Engineer: How does a small protein hold on to a helical surface where acidic side chains sit right beside hydrophobic ones? The target is a DUF1870 domain-containing protein from Enterobacterales, and the design is a 64-residue minibinder.

Target sequence: MTNKELKALRQILALECSEAAEHIGQVTTRTWQRWEDGSRAVPDDVANEITDFATLRDNMTEDRFEEFRRKGERITLNFYMTVDEFEKATGKRNVVMWKITNSVAGECLSAGIANLI

Starting binder: SISPRRLKKAFSKIQNKTKSPAVAERVKQFNIRLLGGGDANELARETMAYLRENGAPEFLKEFD

Co-folded model of the target and the binder:
Amino acid sequence: MTNKELKALRQILALECSEAAEHIGQVTTRTWQRWEDGSRAVPDDVANEITDFATLRDNMTEDRFEEFRRKGERITLNFYMTVDEFEKATGKRNVVMWKITNSVAGECLSAGIANLI
Amino acid sequence: SISPRRLKKAFSKIQNKTKSPAVAERVKQFNIRLLGGGDANELARETMAYLRENGAPEFLKEFD
């Protein structure tokens, strides 16, 4: 995985460098930034995990488009302003899932298949 | 019992070391379920059962 590919996947997941460093890399933000600027190679386990999160996001997006096609009308999706709101609604404090959920909701809004609540 | 962190490492190792594309793909799907909030102990049990039934028992040690 190249440094540019790592950065691109982080941005698609709507993660800040600090969030990706903590929850995916289990490293400091500075170490993550060195992976993204190319001064340090991206570890294979990090590459695999961020790629798996990207696949999860793709699956979630496809499921929302299938739901729209089945209903024949716009769907309603939650958009969570804070991780605390996400935790309250889902029962788990999960920063990566919070950001992925919002990223999918934003894409569905942009595509005209969803309204957000 | 296994922590989600240990289970992720086990999944990554199996995916990287297996010579079977079918095993690699199935373990990837288990990892995706884990990342989406699946229960680590349940997923570990399902994965071990799959590995036994599909000719990949060499990876069972990854769940110790």

Analyst: Covering such a surface displaces water, which suits the hydrophobic groups but leaves the carboxylates needing partners. Every structure and outcome here is a computed prediction, with no laboratory measurement behind it.

Engineer: In the binder's first helix, Gln15 only grazes target Asp52. With Q15R as the only difference, would binding remain the same?

Analyst: No, it is predicted to increase greatly. Arg15 forms a salt bridge with Asp52, probably because its longer, positive side chain reaches and complements the carboxylate. This candidate becomes the running best.

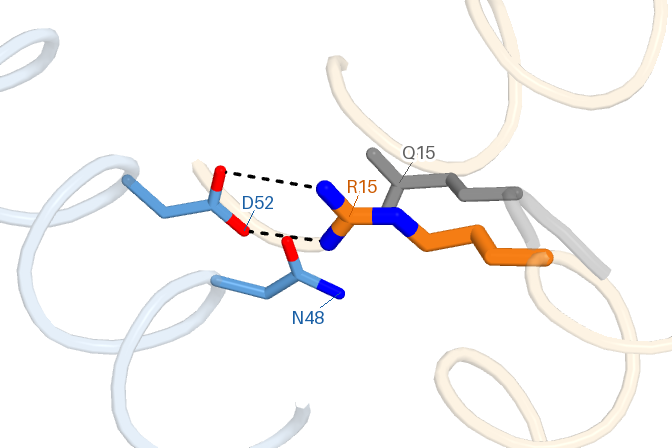
Q15R near target Asn48 and Asp52, with the old side chain gray, the new one orange and target residues blue. The close-ups each come from a single predicted structure, whose polar contacts are dashed; a bond that most other predictions lack is treated as absent in the text.

Engineer: Binder Arg5 now has no stable contact, while in the second helix Asn31 hydrogen-bonds to target Asp52 and Leu35 rests against Asp52 and Phe53. Should R5K/N31D/L35M be avoided?

Analyst: Yes, predicted binding drops sharply. Lys5 stays unengaged and Met35 keeps the packing, but Asp31 puts a negative charge beside Asp52, and binder Gly37 loses its backbone hydrogen bond to target Lys92. Repulsion is plausible, though no replacement is isolated.

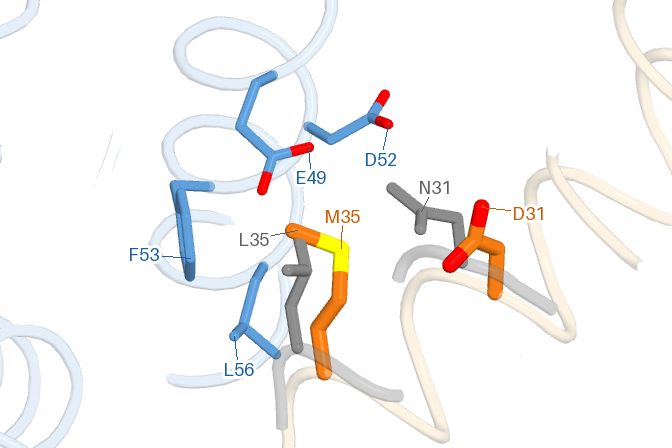
L35M and N31D near target Glu49, Asp52 and Phe53.

Engineer: Binder Lys8 forms a salt bridge with target Glu49, while Arg15 and Asn31 engage target Asp52. Is K8H/R15N/N31K a gain-of-binding variant?

Analyst: No, it loses heavily in the prediction. No reliable bound arrangement emerges, so the new contacts are unknown. Removing both salt-bridging residues may contribute.

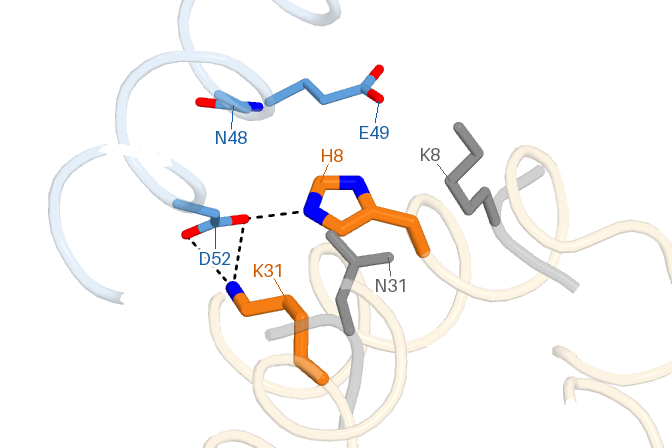
K8H and N31K near target Asn48, Glu49 and Asp52.

Engineer: Lys28, in the binder's second helix, brushes target Asp52 and Thr55. Is K28Q likely to reinforce the interaction?

Analyst: No, it is predicted to undermine it badly. Gln28 gains a hydrogen bond to Asp52, so the contacts don't explain the loss. Giving up a positive charge near an acidic surface may be costly in this background.

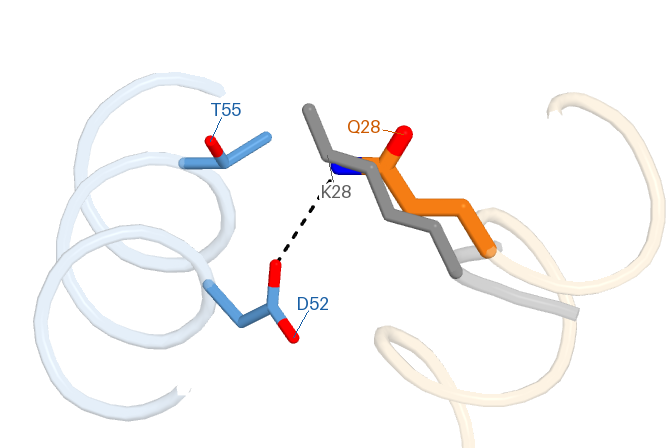
K28Q near target Asp52 and Thr55.

Engineer: Binder Asn31 hydrogen-bonds to target Asp52. Is N31S an upgrade or a downgrade?

Analyst: Neither; it is modelled as a sideways move. Ser31 keeps that bond, and binder Arg15 gains packing against target Asn48. A hydroxyl apparently can stand in for the amide, but the running best stays unchanged.

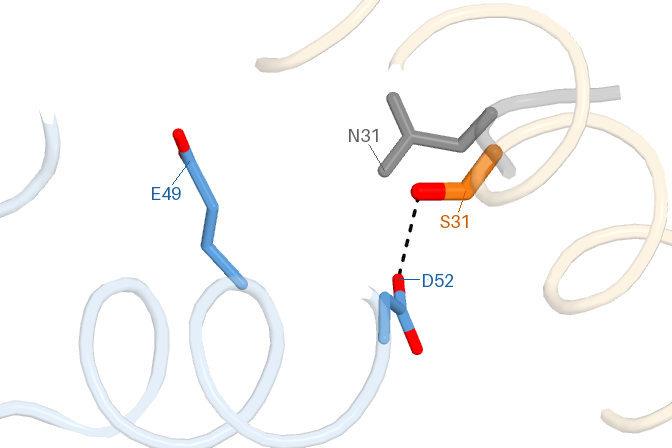
N31S near target Glu49 and Asp52.

Engineer: Binder Arg5 lacks a steady partner, Leu35 lies against target Asp52 and Phe53, and Gly36 skims target Leu56 and Met97. Would binding remain the same with R5L/L35F/G36V?

Analyst: No, it is expected to fall steeply. The candidate cannot be placed reliably on the target. Extra bulk at binder positions 35 and 36 might crowd the interface, but the effects can't be separated.

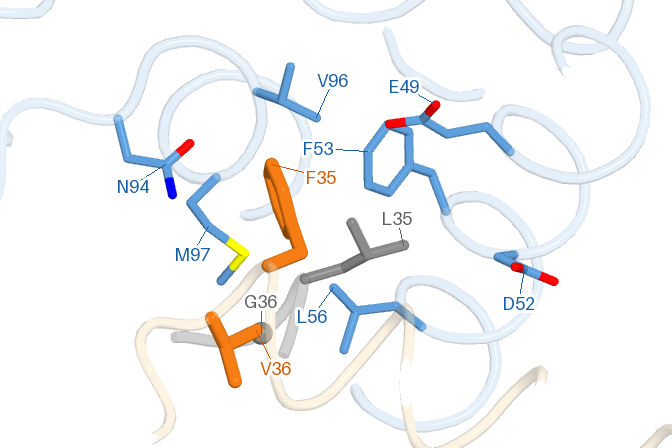
L35F and G36V near target Asp52, Phe53, Leu56 and Met97.

Engineer: Binder Lys8 and Arg15 pair with target Glu49 and Asp52, and Ile32 sits against target Asp52, Thr55 and Leu56. Should K8G/R15P/I32V be avoided?

Analyst: Yes, computed binding drops. Val32 keeps the same partners, but both salt bridges go, as does binder Gly37's bond to target Lys92. Binder Ser12 gains contacts with target Asp45, Asn48 and Glu49, apparently too little compensation. Glycine and proline also tend to destabilize helices.

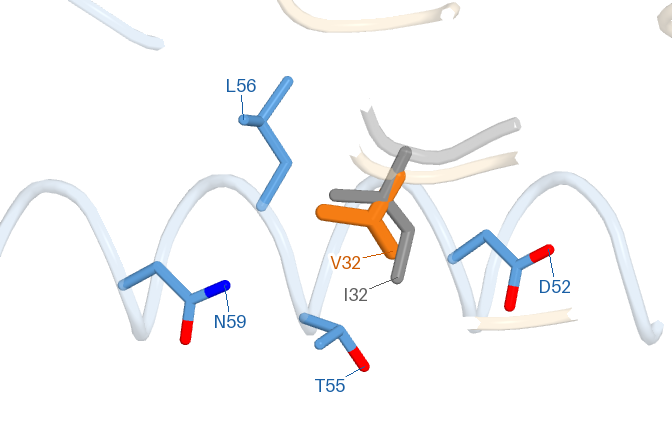
I32V near target Asp52, Thr55 and Leu56.

Engineer: Staying with binder Ile32 and its packing against target Asp52, Thr55 and Leu56, does I32E count as a gain of binding?

Analyst: No, the predicted loss is large, with no dependable bound structure. Glutamate probably fails twice here, removing a hydrophobic partner for Leu56 and bringing like charge toward Asp52.

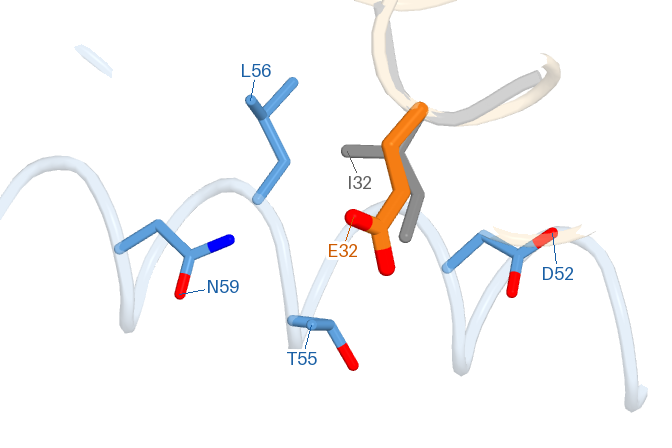
I32E near target Asp52, Thr55 and Leu56.

Engineer: Binder Ser12 grazes target Asp45, Arg15 pairs with target Asp52, and Leu35 meets target Asp52 and Phe53. Is S12E/R15H/L35F likely to reinforce binding?

Analyst: No, it is expected to weaken it severely. The binder's placement is uncertain, so added negative charge, the missing arginine and the bulkier ring all remain suspects.

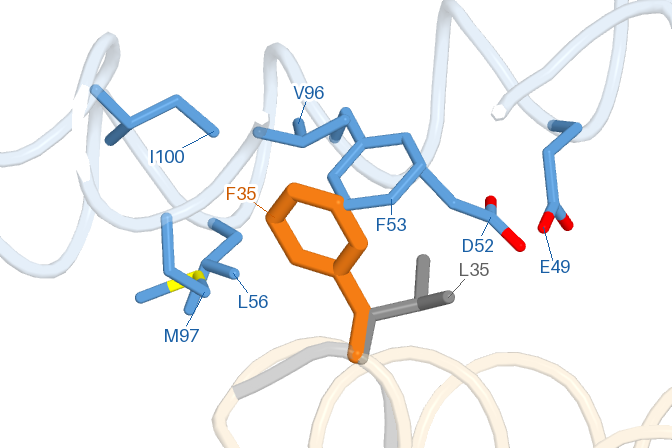
L35F, laid onto the earlier design's pose, near target Glu49, Asp52 and Phe53.

Engineer: What about changing only binder Ser12, with its faint contact to target Asp45? Is S12H an upgrade or a downgrade?

Analyst: Neither; predicted binding is about level, and it isn't kept. His12 lies against target Asp45, Asn48 and Glu49, hydrogen-bonding to the last. Binder Asn16 gains bonds to Asp45 and Asn48, and binder Arg15 leans on Asn48. Losing the bond from binder Gly37 to target Lys92 may offset these gains.

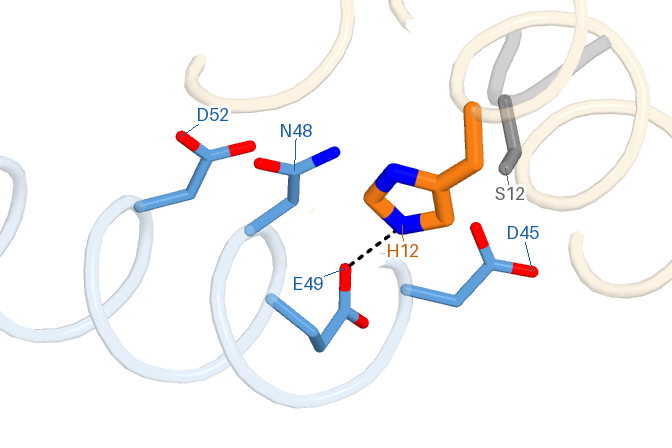
S12H near target Asp45, Asn48 and Glu49.

Engineer: Binder Lys28 brushes target Asp52 and Thr55, Asn31 bonds to Asp52, and Leu35 covers Asp52 and Phe53. Would K28Y/N31K/L35N leave binding the same?

Analyst: No, it is predicted to decrease greatly, and no trustworthy arrangement emerges. A polar asparagine may suit Phe53 poorly, although either accompanying replacement could also be responsible.

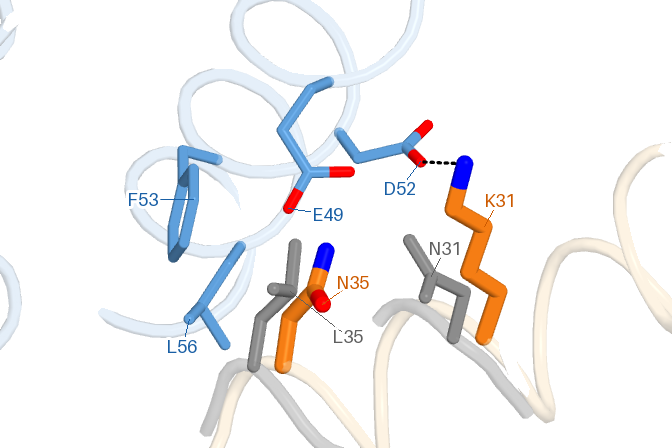
L35N and N31K near target Glu49, Asp52 and Phe53.

Engineer: Binder Ser12 lightly touches target Asp45, Lys28 skims target Asp52 and Thr55, and Asn31 bonds to Asp52. Should S12N/K28Q/N31S be avoided?

Analyst: No, it boosts predicted binding, and all three join Q15R in the running best. Asn12 rests on Asp45 and hydrogen-bonds to target Asn48, while Gln28 and Ser31 both bond to Asp52. Binder Arg15 gains packing against Asn48, and binder Asn16 bonds to Asp45 and Asn48. Since K28Q alone fares far worse and N31S alone is neutral, the benefit may depend on the combined polar network. No candidate isolates S12N.

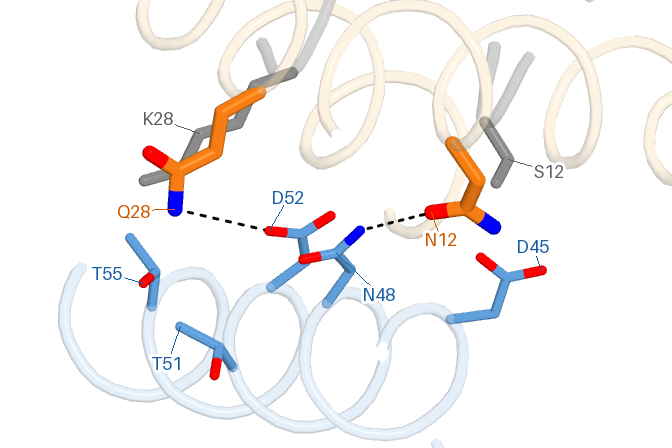
K28Q and S12N near target Asp45, Asn48 and Asp52.

Engineer: Binder Lys8 still pairs with target Glu49. Should K8R be considered a gain-of-binding variant?

Analyst: No, it loses binding in the prediction. Arg8 keeps the salt bridge, so the contacts offer no explanation. Its broader charged group may fit less well.

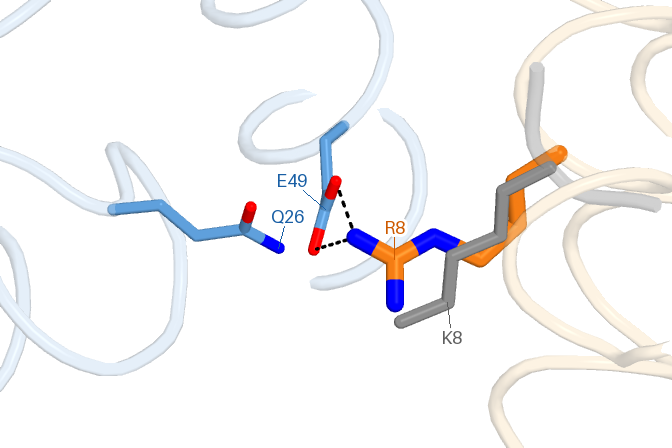
K8R near target Gln26 and Glu49.

Engineer: Binder Gly36 just reaches target Leu56. Is G36K likely to reinforce the interaction?

Analyst: No, the modelled interaction is undermined. Lys36 does settle against Leu56, so the loss isn't evident from the contacts. Confining a flexible, charged chain beside a hydrophobic residue may cost more than it returns.

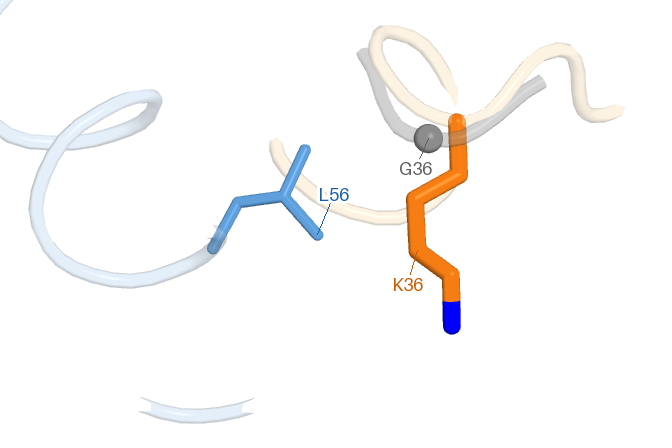
G36K near target Leu56.

Engineer: Binder Arg15 lies along target Asn48 and bridges to Asp52. Is R15L an upgrade or a downgrade?

Analyst: A large predicted downgrade, with no reliable placement on the target. Leucine cannot form the salt bridge, and its hydrocarbon probably suits these polar neighbors poorly.

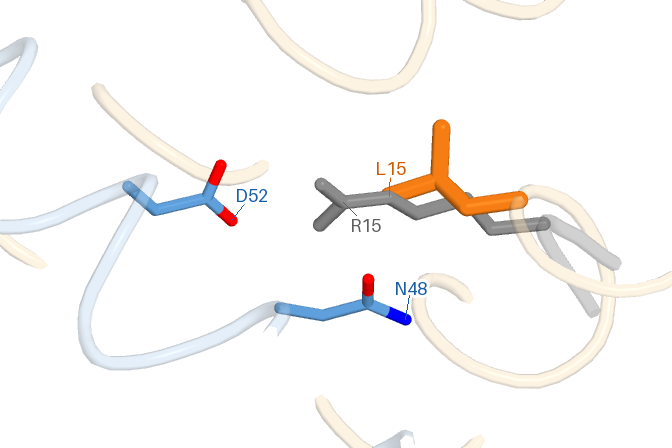
R15L near target Asn48 and Asp52.

Engineer: In the running best, binder Leu35 nestles against target Glu49, Asp52 and Phe53. If L35W were the only difference, would binding remain the same?

Analyst: No, it is computed to fall sharply. No convincing complex emerges, so crowding is only an inference, but the indole may be too large for the space leucine fills.

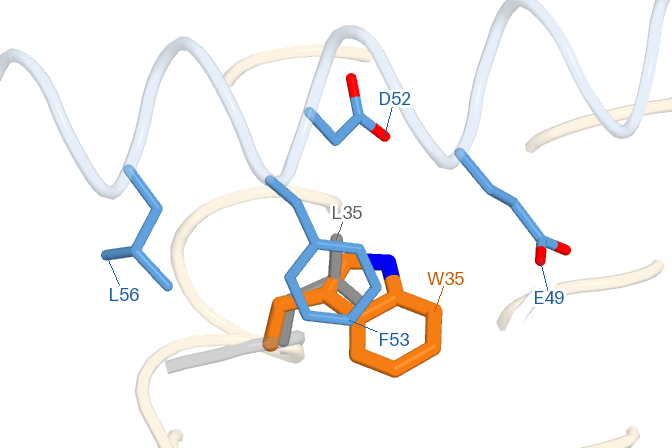
L35W near target Glu49, Asp52 and Phe53.

Engineer: Back at binder Arg15, with its contacts to target Asn48 and Asp52, should R15K be avoided?

Analyst: Yes, predicted binding drops a long way. Lys15 retains both the packing and the salt bridge, but binder Asn12 loses its hydrogen bond to Asn48. Charge alone seems insufficient: arginine's reach and flat guanidinium group may help organize the surrounding contacts.

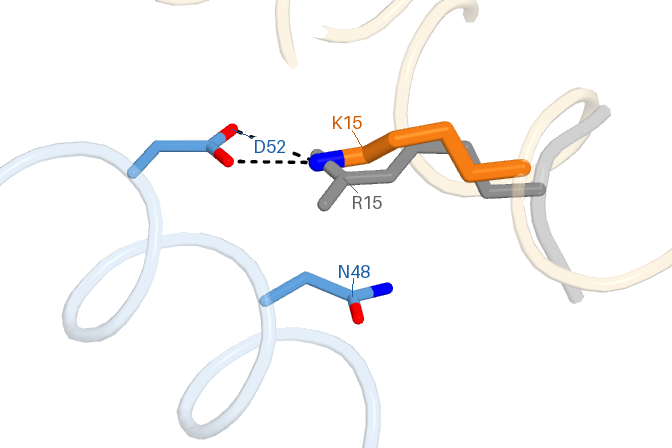
R15K near target Asn48 and Asp52.

Engineer: Asn16, in the binder's first helix, hydrogen-bonds to target Asp45 and Asn48. Is N16S a gain-of-binding variant?

Analyst: Yes, it gains predicted binding and becomes the running best. Ser16 makes no lasting contact with the target, so the contacts don't account for this. Perhaps a smaller side chain leaves more room for binder Asn12 and Arg15 around Asn48.

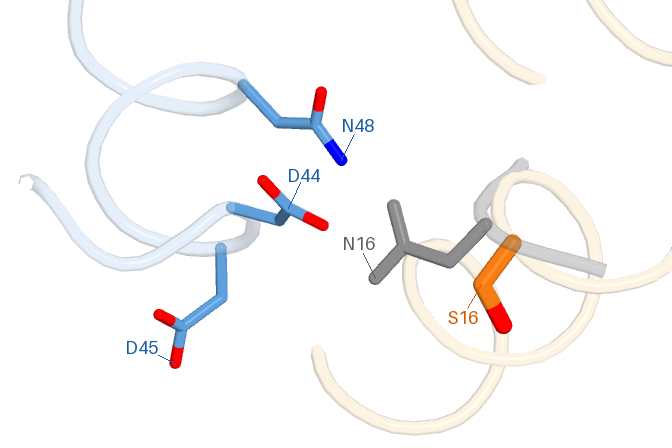
N16S near target Asp44, Asp45 and Asn48.

Engineer: Which design comes out best overall?

Analyst: The one carrying S12N/Q15R/N16S/K28Q/N31S. It is predicted to bind far better than the starting binder, and its interface is modelled with confidence.

Final binder: SISPRRLKKAFNKIRSKTKSPAVAERVQQFSIRLLGGGDANELARETMAYLRENGAPEFLKEFD

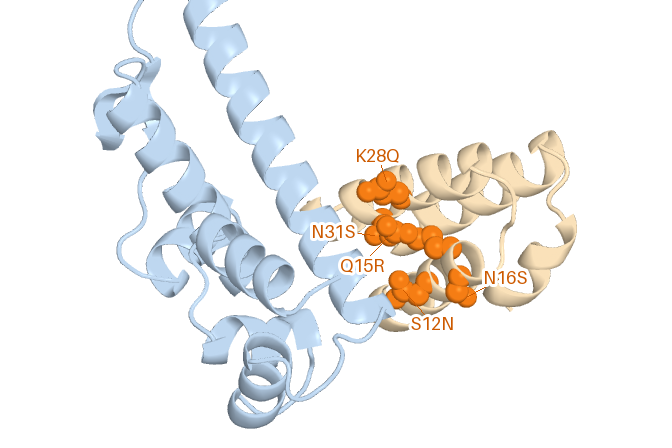
The whole final complex, with the target pale blue, the binder pale orange and side chains that differ from the start as orange spheres.

Engineer: So what does this target want from a binder?

Analyst: The predictions favor charged and polar partners around target Asp52, with aliphatic packing alongside. On the binder's first helix, that means lysine at 8 for target Glu49 and arginine at 15 for Asp52, and neither substitutes well for the other. Binder Asn12, bonding to target Asn48, is favored as a set with Gln28 and Ser31, which bond to Asp52. At binder position 16, serine is preferred to asparagine despite the hydrogen bonds given up.

On the second helix, the predictions favor keeping Ile32 against target Thr55 and Leu56, Leu35 against target Phe53, and glycine at 36. They argue against an acid at binder position 32, tryptophan at 35 and lysine at 36. An acid at 31 and phenylalanine or asparagine at 35 also look risky, though they appear only alongside other replacements. Throughout, an added contact does not guarantee better predicted binding, so each side chain is best judged together with its neighbors.